Side chains at an antibody interface with an anti-sigma factor antagonist

A serine at the start of a helix, with a loop on one side and a run of largely nonpolar helical surface on the other, marked the site studied here. It belonged to an anti-sigma factor antagonist from Bacteroidota, and the binder was an antibody Fv. All structures and binding outcomes described here were computed, not measured.

Target sequence: MDYSSKIDSGALILSLQGNLIGEEVGVALLKEADQAIGEGIKYCIIDINEVKYINSSGIGVLITILTKFRNQSGEVCIVNPSEHVKKLLIITKLNAIFNIESTVAEAILKLKS

Starting Fv: VH: QVQLVQSGAEVKKPGSSVKVSCKASGGTFGKYLIHWVRQAPGQGLEWMGGILPGVDMLDYNQRFKGRVTITADESTSTAYMELSSLRSEDTAVYYCAREIDVDFLLKVLAYWGQGTLVTVSS VL: DIVMTQTPLSLSVTPGQPASISCRSSQSLLKILGKYLLHWYLQKPGQSPQLLIYFNSKRFSGVPDRFSGSGSGTDFTLKISRVEAEDVGVYYCMQSYQVPITFGQGTKLEIK

Folding the sequences together gives this model.
Amino acid sequence: MDYSSKIDSGALILSLQGNLIGEEVGVALLKEADQAIGEGIKYCIIDINEVKYINSSGIGVLITILTKFRNQSGEVCIVNPSEHVKKLLIITKLNAIFNIESTVAEAILKLKS
Amino acid sequence: QVQLVQSGAEVKKPGSSVKVSCKASGGTFGKYLIHWVRQAPGQGLEWMGGILPGVDMLDYNQRFKGRVTITADESTSTAYMELSSLRSEDTAVYYCAREIDVDFLLKVLAYWGQGTLVTVSS
Amino acid sequence: DIVMTQTPLSLSVTPGQPASISCRSSQSLLKILGKYLLHWYLQKPGQSPQLLIYFNSKRFSGVPDRFSGSGSGTDFTLKISRVEAEDVGVYYCMQSYQVPITFGQGTKLEIK
Repeated sequence: MDYSSKIDSGALILSLQGNLIGEEVGVALLKEADQAIGEGIKYCIIDINEVKYINSSGIGVLITILTKFRNQSGEVCIVNPSEHVKKLLIITKLNAIFNIESTVAEAILKLKS
Repeated sequence: QVQLVQSGAEVKKPGSSVKVSCKASGGTFGKYLIHWVRQAPGQGLEWMGGILPGVDMLDYNQRFKGRVTITADESTSTAYMELSSLRSEDTAVYYCAREIDVDFLLKVLAYWGQGTLVTVSS
Repeated sequence: DIVMTQTPLSLSVTPGQPASISCRSSQSLLKILGKYLLHWYLQKPGQSPQLLIYFNSKRFSGVPDRFSGSGSGTDFTLKISRVEAEDVGVYYCMQSYQVPITFGQGTKLEIK
């Protein structure tokens, strides 16, 4: 799995691609979150448009990122799930834990409201 | 009531494979993760991996990379763990466990099978 | 991997006396959704592990109130206020904070 990161509009944006299965890249994502929080960033957007498969360990990474930001009175939004991943998020009830939006722009509006 | 009933003890030769079954009852089989944990004689507990039946969601401990295959059959409410290329170090009791009814995403192993002894000897 | 270290590894207790088992993680366990993902199990002789305490401090169904858990960060403790004969076995802590799931090496509790 690969990822990119940037700060935009006061939010950390993580763009993921491939399989989110809790490998070494998962550890790197957690470090990105810690670094952004250390710089005072309170919002994170996780773009999963290019994520094809998520396992239990990958879900654990997403939940850990959520917890890190909520511990700082911040929030996380997931954007762009594929239909397969969207079904998985509903079946696992992650849609009740995460804010989920269709686009990064909508996520920024949701998080800043 | 949640019950997990495992297949019987097995004696295997090095280099072969074993497939242990875990039949679940007392809940919706496809809704909760089924985990596999092993315990070598006189040793502690080692997590091997898990599956959410009914969707393609699998998780493996990388220590077993390439040797463990976890599957499930919703029609029989049965999960399976297959360990290949067996060695004497794989002699252990193999447990299946289902996560707790609440907060199932947080991997709390609440309900355990009776265990299956797998003995690997030449 | 997160290493879970239990102390003591063996404990011999007079019936009616308290017992305390420590579990230390190799890295800090943050609260996830307001919960410490640190759990305690008892494996009685010849039996499968059974859940005692989950989320650090919540007793599983049917577990007596003499069992309690506490702690934070890297240091967690299981306490038994008055040990009974049925408490004999090996106690394990387990973290589900980070994959792979890992267990402590176990604490054997015996009645003397």

Binder residues carry H: for the heavy chain or L: for the light chain, and target residues have no prefix. Numbering is sequential along each chain and follows no antibody scheme. Each mutant was made from, and compared with, the best design so far, called the template.

In the starting model, CDR-H2 lay along Tyr53, Asn55, Ser56 and Ser57 and reached Leu88 and Ile91. CDR-H3 met Ser56, the serine introduced above, as well as Thr92. CDR-L1 rested on the helix bearing Ile63 and Thr67.

The first substitution was L:L33R, and the predicted outcome for binding was a steep decline. In CDR-L1, L:Leu33 had rested against Ile63 and Ile97, with a backbone hydrogen bond to Thr67. The mutant could not be placed reliably on the target, so its contacts were unknown. A charged guanidinium group was probably a poor match for two isoleucines.

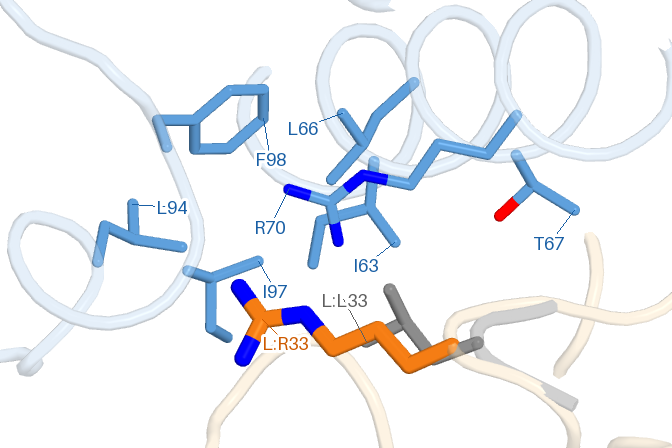
L:L33R laid onto the template's pose near Ile63, Thr67 and Ile97, with the old side chain gray, the new one orange and target residues blue. Each close-up shows one of several predicted models, with close polar atoms joined by dashes; the text counts only contacts that most of the models share.

With L:L33I, the complex was predicted to form about as readily as before, and the template was kept. Isoleucine held on to Ile63 but gave up Ile97 and the bond to Thr67. Elsewhere, L:Ile32 left Thr64 and H:Met57 reached Ile54. A nonpolar side chain of the same size seemed an adequate replacement despite its different branching.

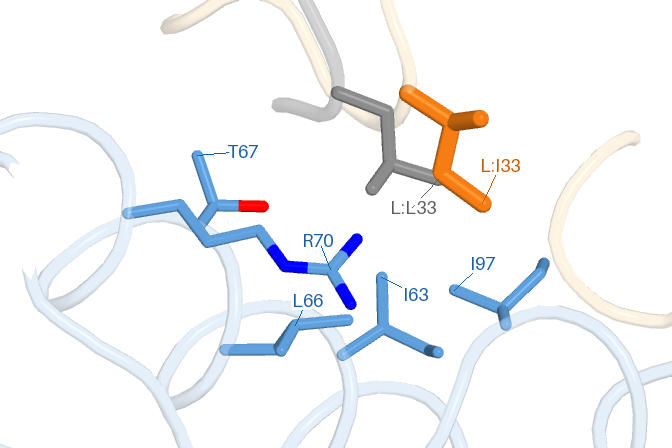
L:L33I beside Ile63, Thr67 and Ile97.

Binding was modelled for H:D59A, which hurt it severely. H:Asp59 in CDR-H2 had sat against Ser56 and hydrogen-bonded to both the backbone and the side chain of Ser57. No dependable pose emerged with alanine. A carboxylate suits the exposed amides and hydroxyls at the start of a helix, and a methyl group presumably could not fill that role.

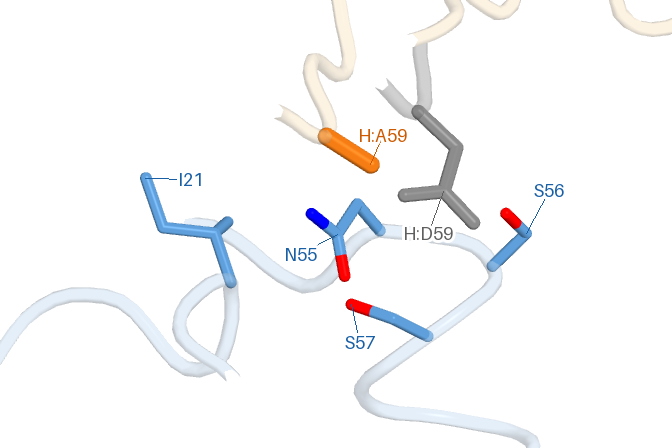
H:D59A with Asn55, Ser56 and Ser57.

L:L33T greatly weakened predicted binding. Where leucine had covered Ile63 and Ile97, threonine left the placement of the Fv uncertain. Threonine is beta-branched like the tolerated isoleucine, so its smaller size and polar hydroxyl were the likelier faults. Together, the mutants at this position suggested a need for nonpolar bulk.

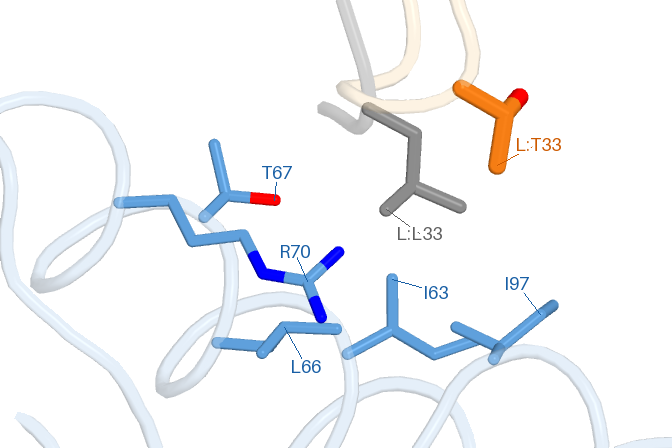
L:L33T near Ile63, Leu66 and Ile97.

The binder next received H:L105H, with essentially no change in computed binding. This CDR-H3 leucine had leaned on Thr92, and histidine did the same. An imidazole ring, which is often uncharged, apparently offered a comparable surface. The template retained leucine.

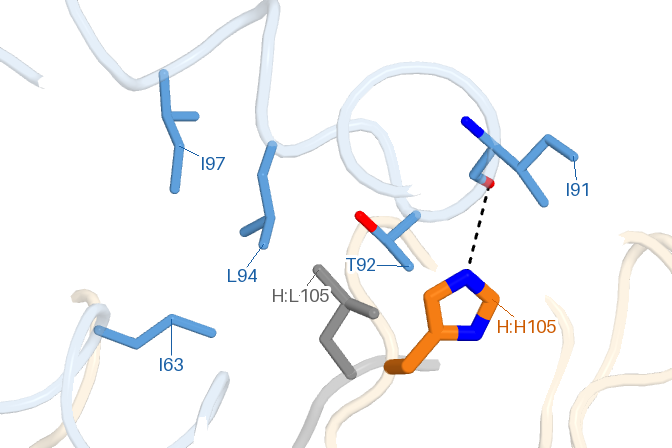
H:L105H with Ile91, Thr92 and Leu94.

Upon the substitution H:M57L, the complex was expected to form less readily. H:Met57 in CDR-H2 had fitted against Asn55, Ser56 and Ile59, whereas the mutant gave no trustworthy arrangement. Both side chains are nonpolar, so shape was the likely difference: methionine is long and flexible, while leucine is shorter and forked.

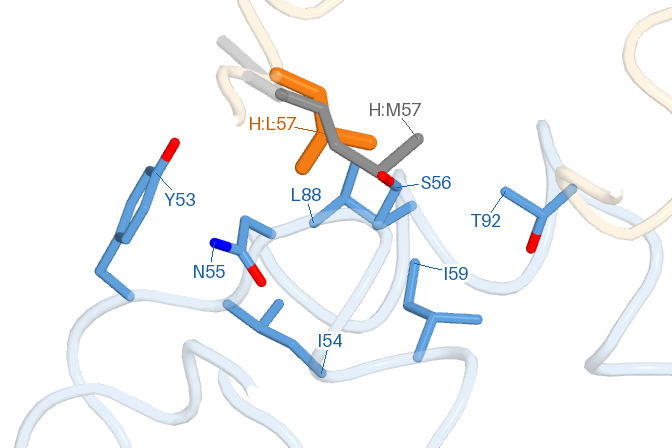
H:M57L among Asn55, Ser56, Ile59 and Leu88.

Binding was computed for H:I34Y, which neither helped nor hurt appreciably and was not retained. Neither residue made a lasting contact with the target from this CDR-H1 position. A close approach of like charges, between H:Lys31 and Lys93, disappeared without evident benefit.

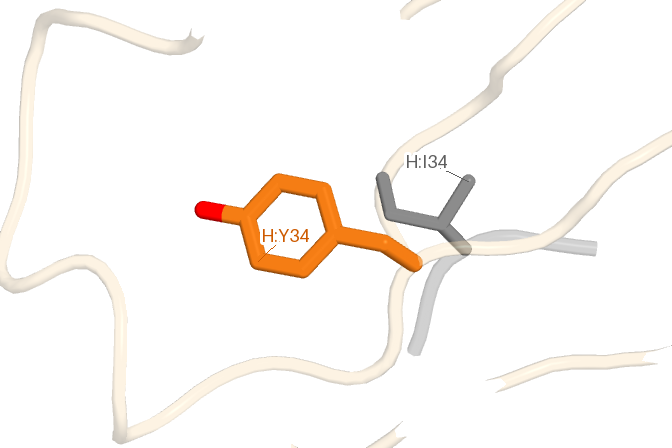
H:I34Y, with no target residue near enough to be drawn.

H:G54A improved predicted binding, and this mutant became the template. The CDR-H2 glycine had made no consistent contact, while alanine just grazed Lys87 and Ile91. The H:Lys31 approach to Lys93 vanished, as did the L:Ile32 contact with Thr64 and the L:Leu33 backbone bond to Thr67. Relief of charge repulsion was a doubtful explanation, since it had not helped H:I34Y. The methyl group may have added a little packing or stiffened the loop, but the contacts did not settle the matter.

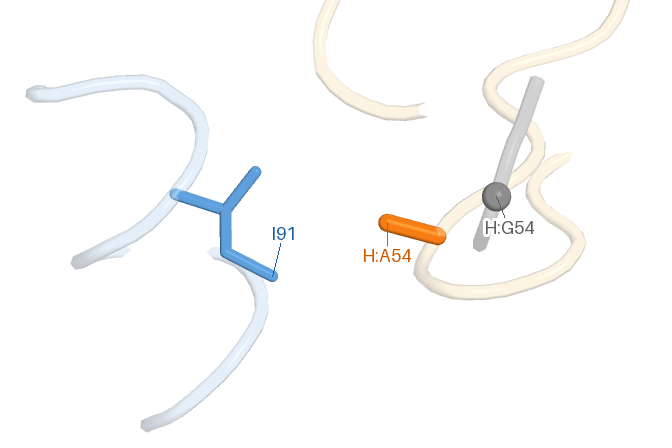
H:G54A next to Ile91.

On this template, the substitution L:K31P left modelled binding about where it had been and was set aside. Lysine and proline each only brushed Thr67. This peripheral CDR-L1 position appeared to need neither a positive charge nor a flexible backbone.

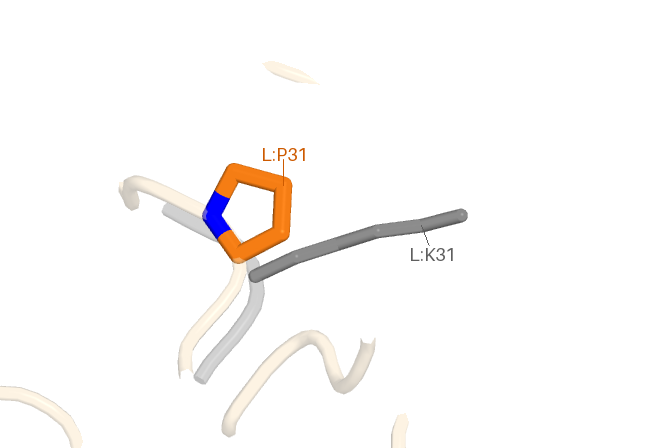
L:K31P, with no target residue within drawing range.

With H:D103R, the complex was predicted to form far more readily, and the substitution joined H:G54A in the template. The CDR-H3 aspartate had scarcely reached Lys93, whereas arginine lay against it. Simple charge pairing would have favored aspartate beside a lysine. Both arginine and lysine have long hydrocarbon stems, however, and these may have packed together while the charged tips stayed apart in solvent.

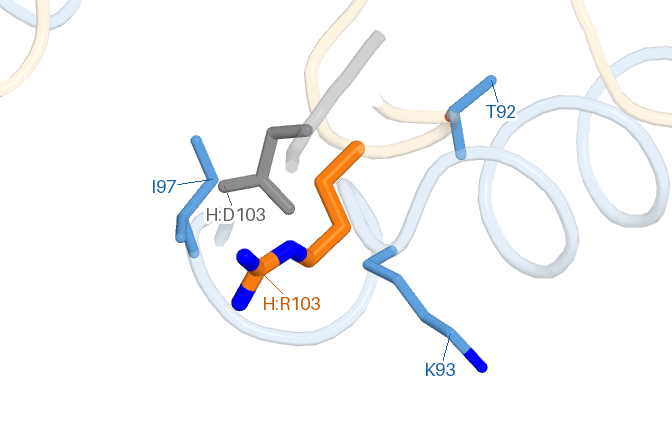
H:D103R with Thr92, Lys93 and Ile97.

Binding was evaluated for L:I32P, which was predicted to hurt it. In the current template, L:Ile32 rested on Thr67. Proline met both Ile63 and Thr67, while H:Val55 gained a backbone hydrogen bond to His84 and H:Val102 reached Ile91. However, H:Leu58 lost its backbone bond to Asn55, and H:Asp59 lost both its packing against Asn55 and its bond to the Ser57 backbone. A constraint in CDR-L1 may thus have shifted the whole Fv at the expense of its polar contacts in CDR-H2.

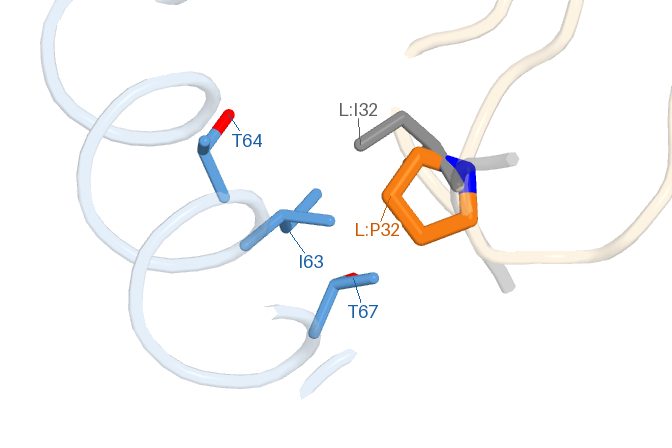
L:I32P beside Ile63, Thr64 and Thr67.

L:L33I, tried again on the newer template, had no real effect on expected binding, and leucine stayed. Leucine had contacted Ile63 and Ile97, but isoleucine merely skimmed Ile97. New packing joined H:Val102 to Ile91, H:Leu105 to Leu94 and L:Ile32 to Leu66. Meanwhile H:Phe104 left Leu94, and H:Asp59 lost its contacts with Asn55 and the Ser57 backbone. Gains and losses seemed to balance, which also suggested that the H:Asp59 losses alone did not explain the decline with L:I32P.

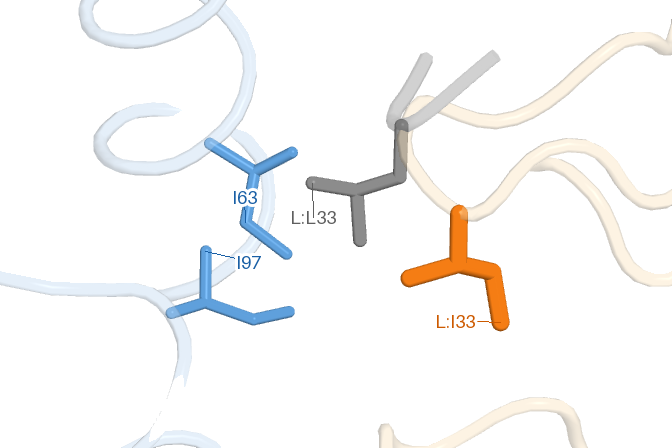
L:L33I with Ile63 and Ile97.

The neighboring position was changed by L:I32R, and the computed outcome was a sharp fall in binding. The isoleucine had lain against Thr67, and with arginine no reliable complex could be modelled. Since proline had also fared worse, this helix face seemed to prefer a moderately sized nonpolar side chain on an unconstrained backbone.

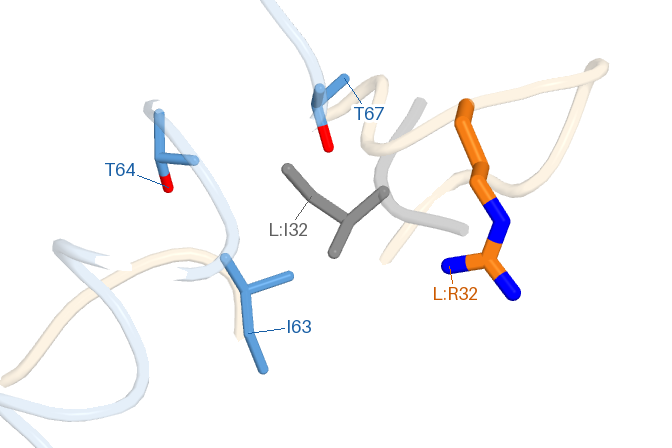
L:I32R laid onto the template's pose near Ile63, Thr64 and Thr67.

After H:L52Y, the modelled complex formed about as readily as that of the template, which was kept. The CDR-H2 leucine had made only glancing contact with Leu88 and Thr92, while tyrosine settled against Leu88 and Ile91. There was evidently room for a ring, but the contacts did not explain why fuller packing brought no advantage.

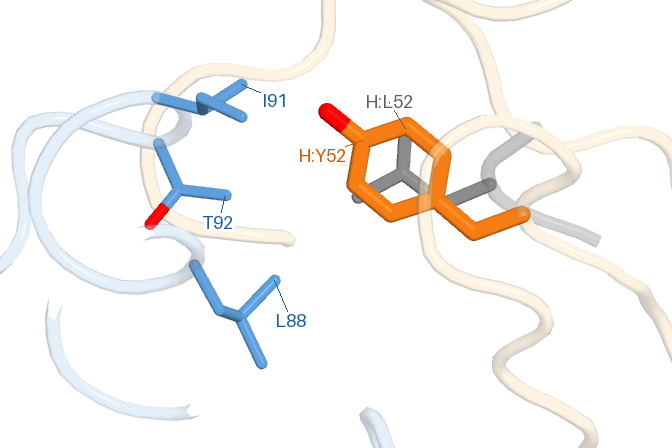
H:L52Y near Leu88, Ile91 and Thr92.

Binding was predicted for H:K107Y, which hurt it badly. H:Lys107 in CDR-H3 had hydrogen-bonded to Ser56. Tyrosine also made such a bond and added packing against the serine. Nearby, though, H:Leu58 lost its backbone bond to Asn55, and H:Asp59 lost its packing against Asn55 and its bond to the Ser56 backbone. The rigid ring probably crowded this polar cluster, so that a local gain came with a larger loss next door.

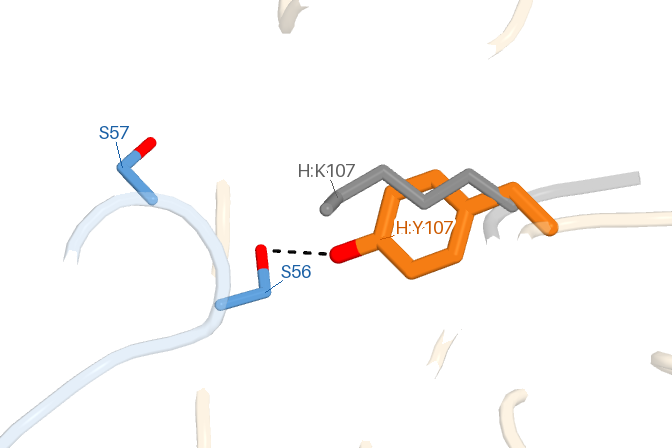
H:K107Y beside Ser56 and Ser57.

H:L105D strongly weakened computed binding. In this template, H:Leu105 nestled against Ser56, Ile59 and Thr92. Aspartate kept Ser56 and Ile59 and added a hydrogen bond to Ser56, but it lost Thr92, while H:Met57 gained contact with Ile59. Histidine had been tolerated here on the starting template, so the likely cost was that of burying a full negative charge, which a new hydrogen bond would hardly repay.

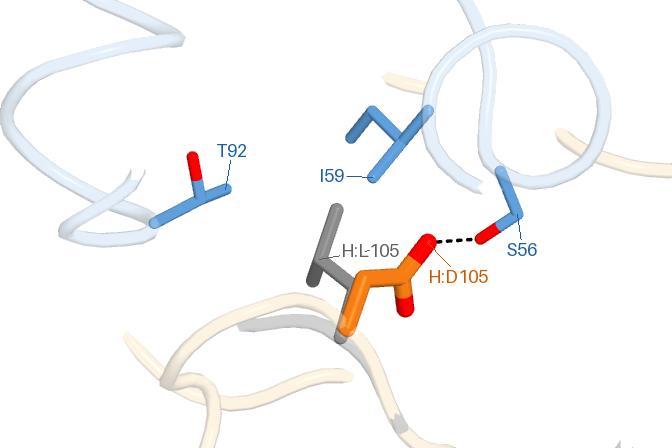
H:L105D among Ser56, Ile59 and Thr92.

The substitution L:K31H was made, and the predicted outcome was an improvement, so this mutant became the template. Lysine had lightly touched Thr67, and histidine touched Ile63 just as lightly. The clearer changes lay elsewhere: H:Val55 gained a backbone bond to His84, H:Leu105 met Leu94, and L:Ile32 met Leu66. Proline had also removed the positive charge, without benefit, so histidine may instead have acted by subtly reseating the Fv.

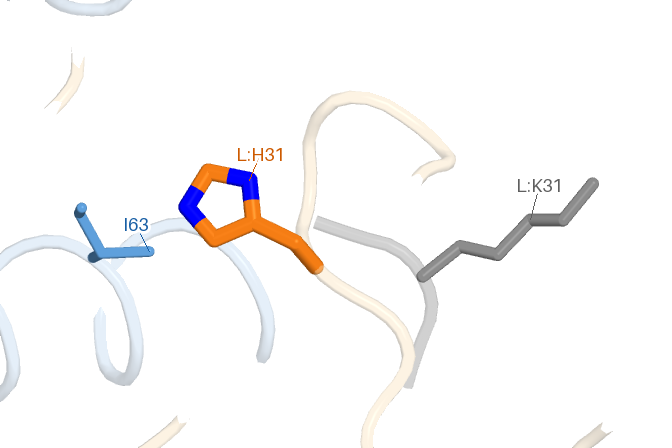
L:K31H near Ile63, with the previous binder laid onto the new pose.

The best design overall combined H:G54A, H:D103R and L:K31H. It was predicted to bind far better than the starting Fv, and its interface was modelled with confidence.

Final Fv: VH: QVQLVQSGAEVKKPGSSVKVSCKASGGTFGKYLIHWVRQAPGQGLEWMGGILPAVDMLDYNQRFKGRVTITADESTSTAYMELSSLRSEDTAVYYCAREIDVRFLLKVLAYWGQGTLVTVSS VL: DIVMTQTPLSLSVTPGQPASISCRSSQSLLHILGKYLLHWYLQKPGQSPQLLIYFNSKRFSGVPDRFSGSGSGTDFTLKISRVEAEDVGVYYCMQSYQVPITFGQGTKLEIK

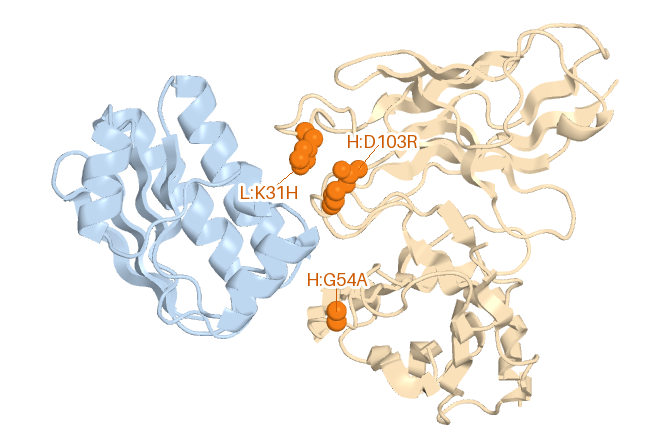
The whole final complex, with the target pale blue, the binder pale orange and the side chains from H:G54A, H:D103R and L:K31H as orange spheres.

Taken together, the predictions favored a precise polar fit around Asn55, Ser56 and Ser57. H:Asp59 supplied a carboxylate that bonded across this stretch, H:Lys107 a slender donor to Ser56, and H:Met57 a flexible packing surface. The backbone of H:Leu58 bonded to Tyr53 and Asn55, and H:Val55 extended the interface to His84, Lys87 and Leu88. Around the nonpolar patch, the models preferred uncharged bulk at H:Leu105 against Ile59, Thr92 and Leu94, isoleucine at L:Ile32 against Ile63, Leu66 and Thr67, and leucine or isoleucine at L:Leu33 by Ile97. H:Phe104 also covered Ile97 and paired its backbone with that of Thr92.

At the margins, the predictions favored the long side chain of H:Arg103 alongside Lys93, the methyl group of H:Ala54 near Ile91, and L:His31 near Ile63. They argued against removing the H:Asp59 carboxylate, exchanging H:Met57 for branched leucine, or replacing H:Lys107 with a bulky ring. They likewise disfavored proline in place of L:Ile32, a small polar residue in place of L:Leu33, and charged side chains where L:Ile32, L:Leu33 and H:Leu105 met the target's nonpolar surface.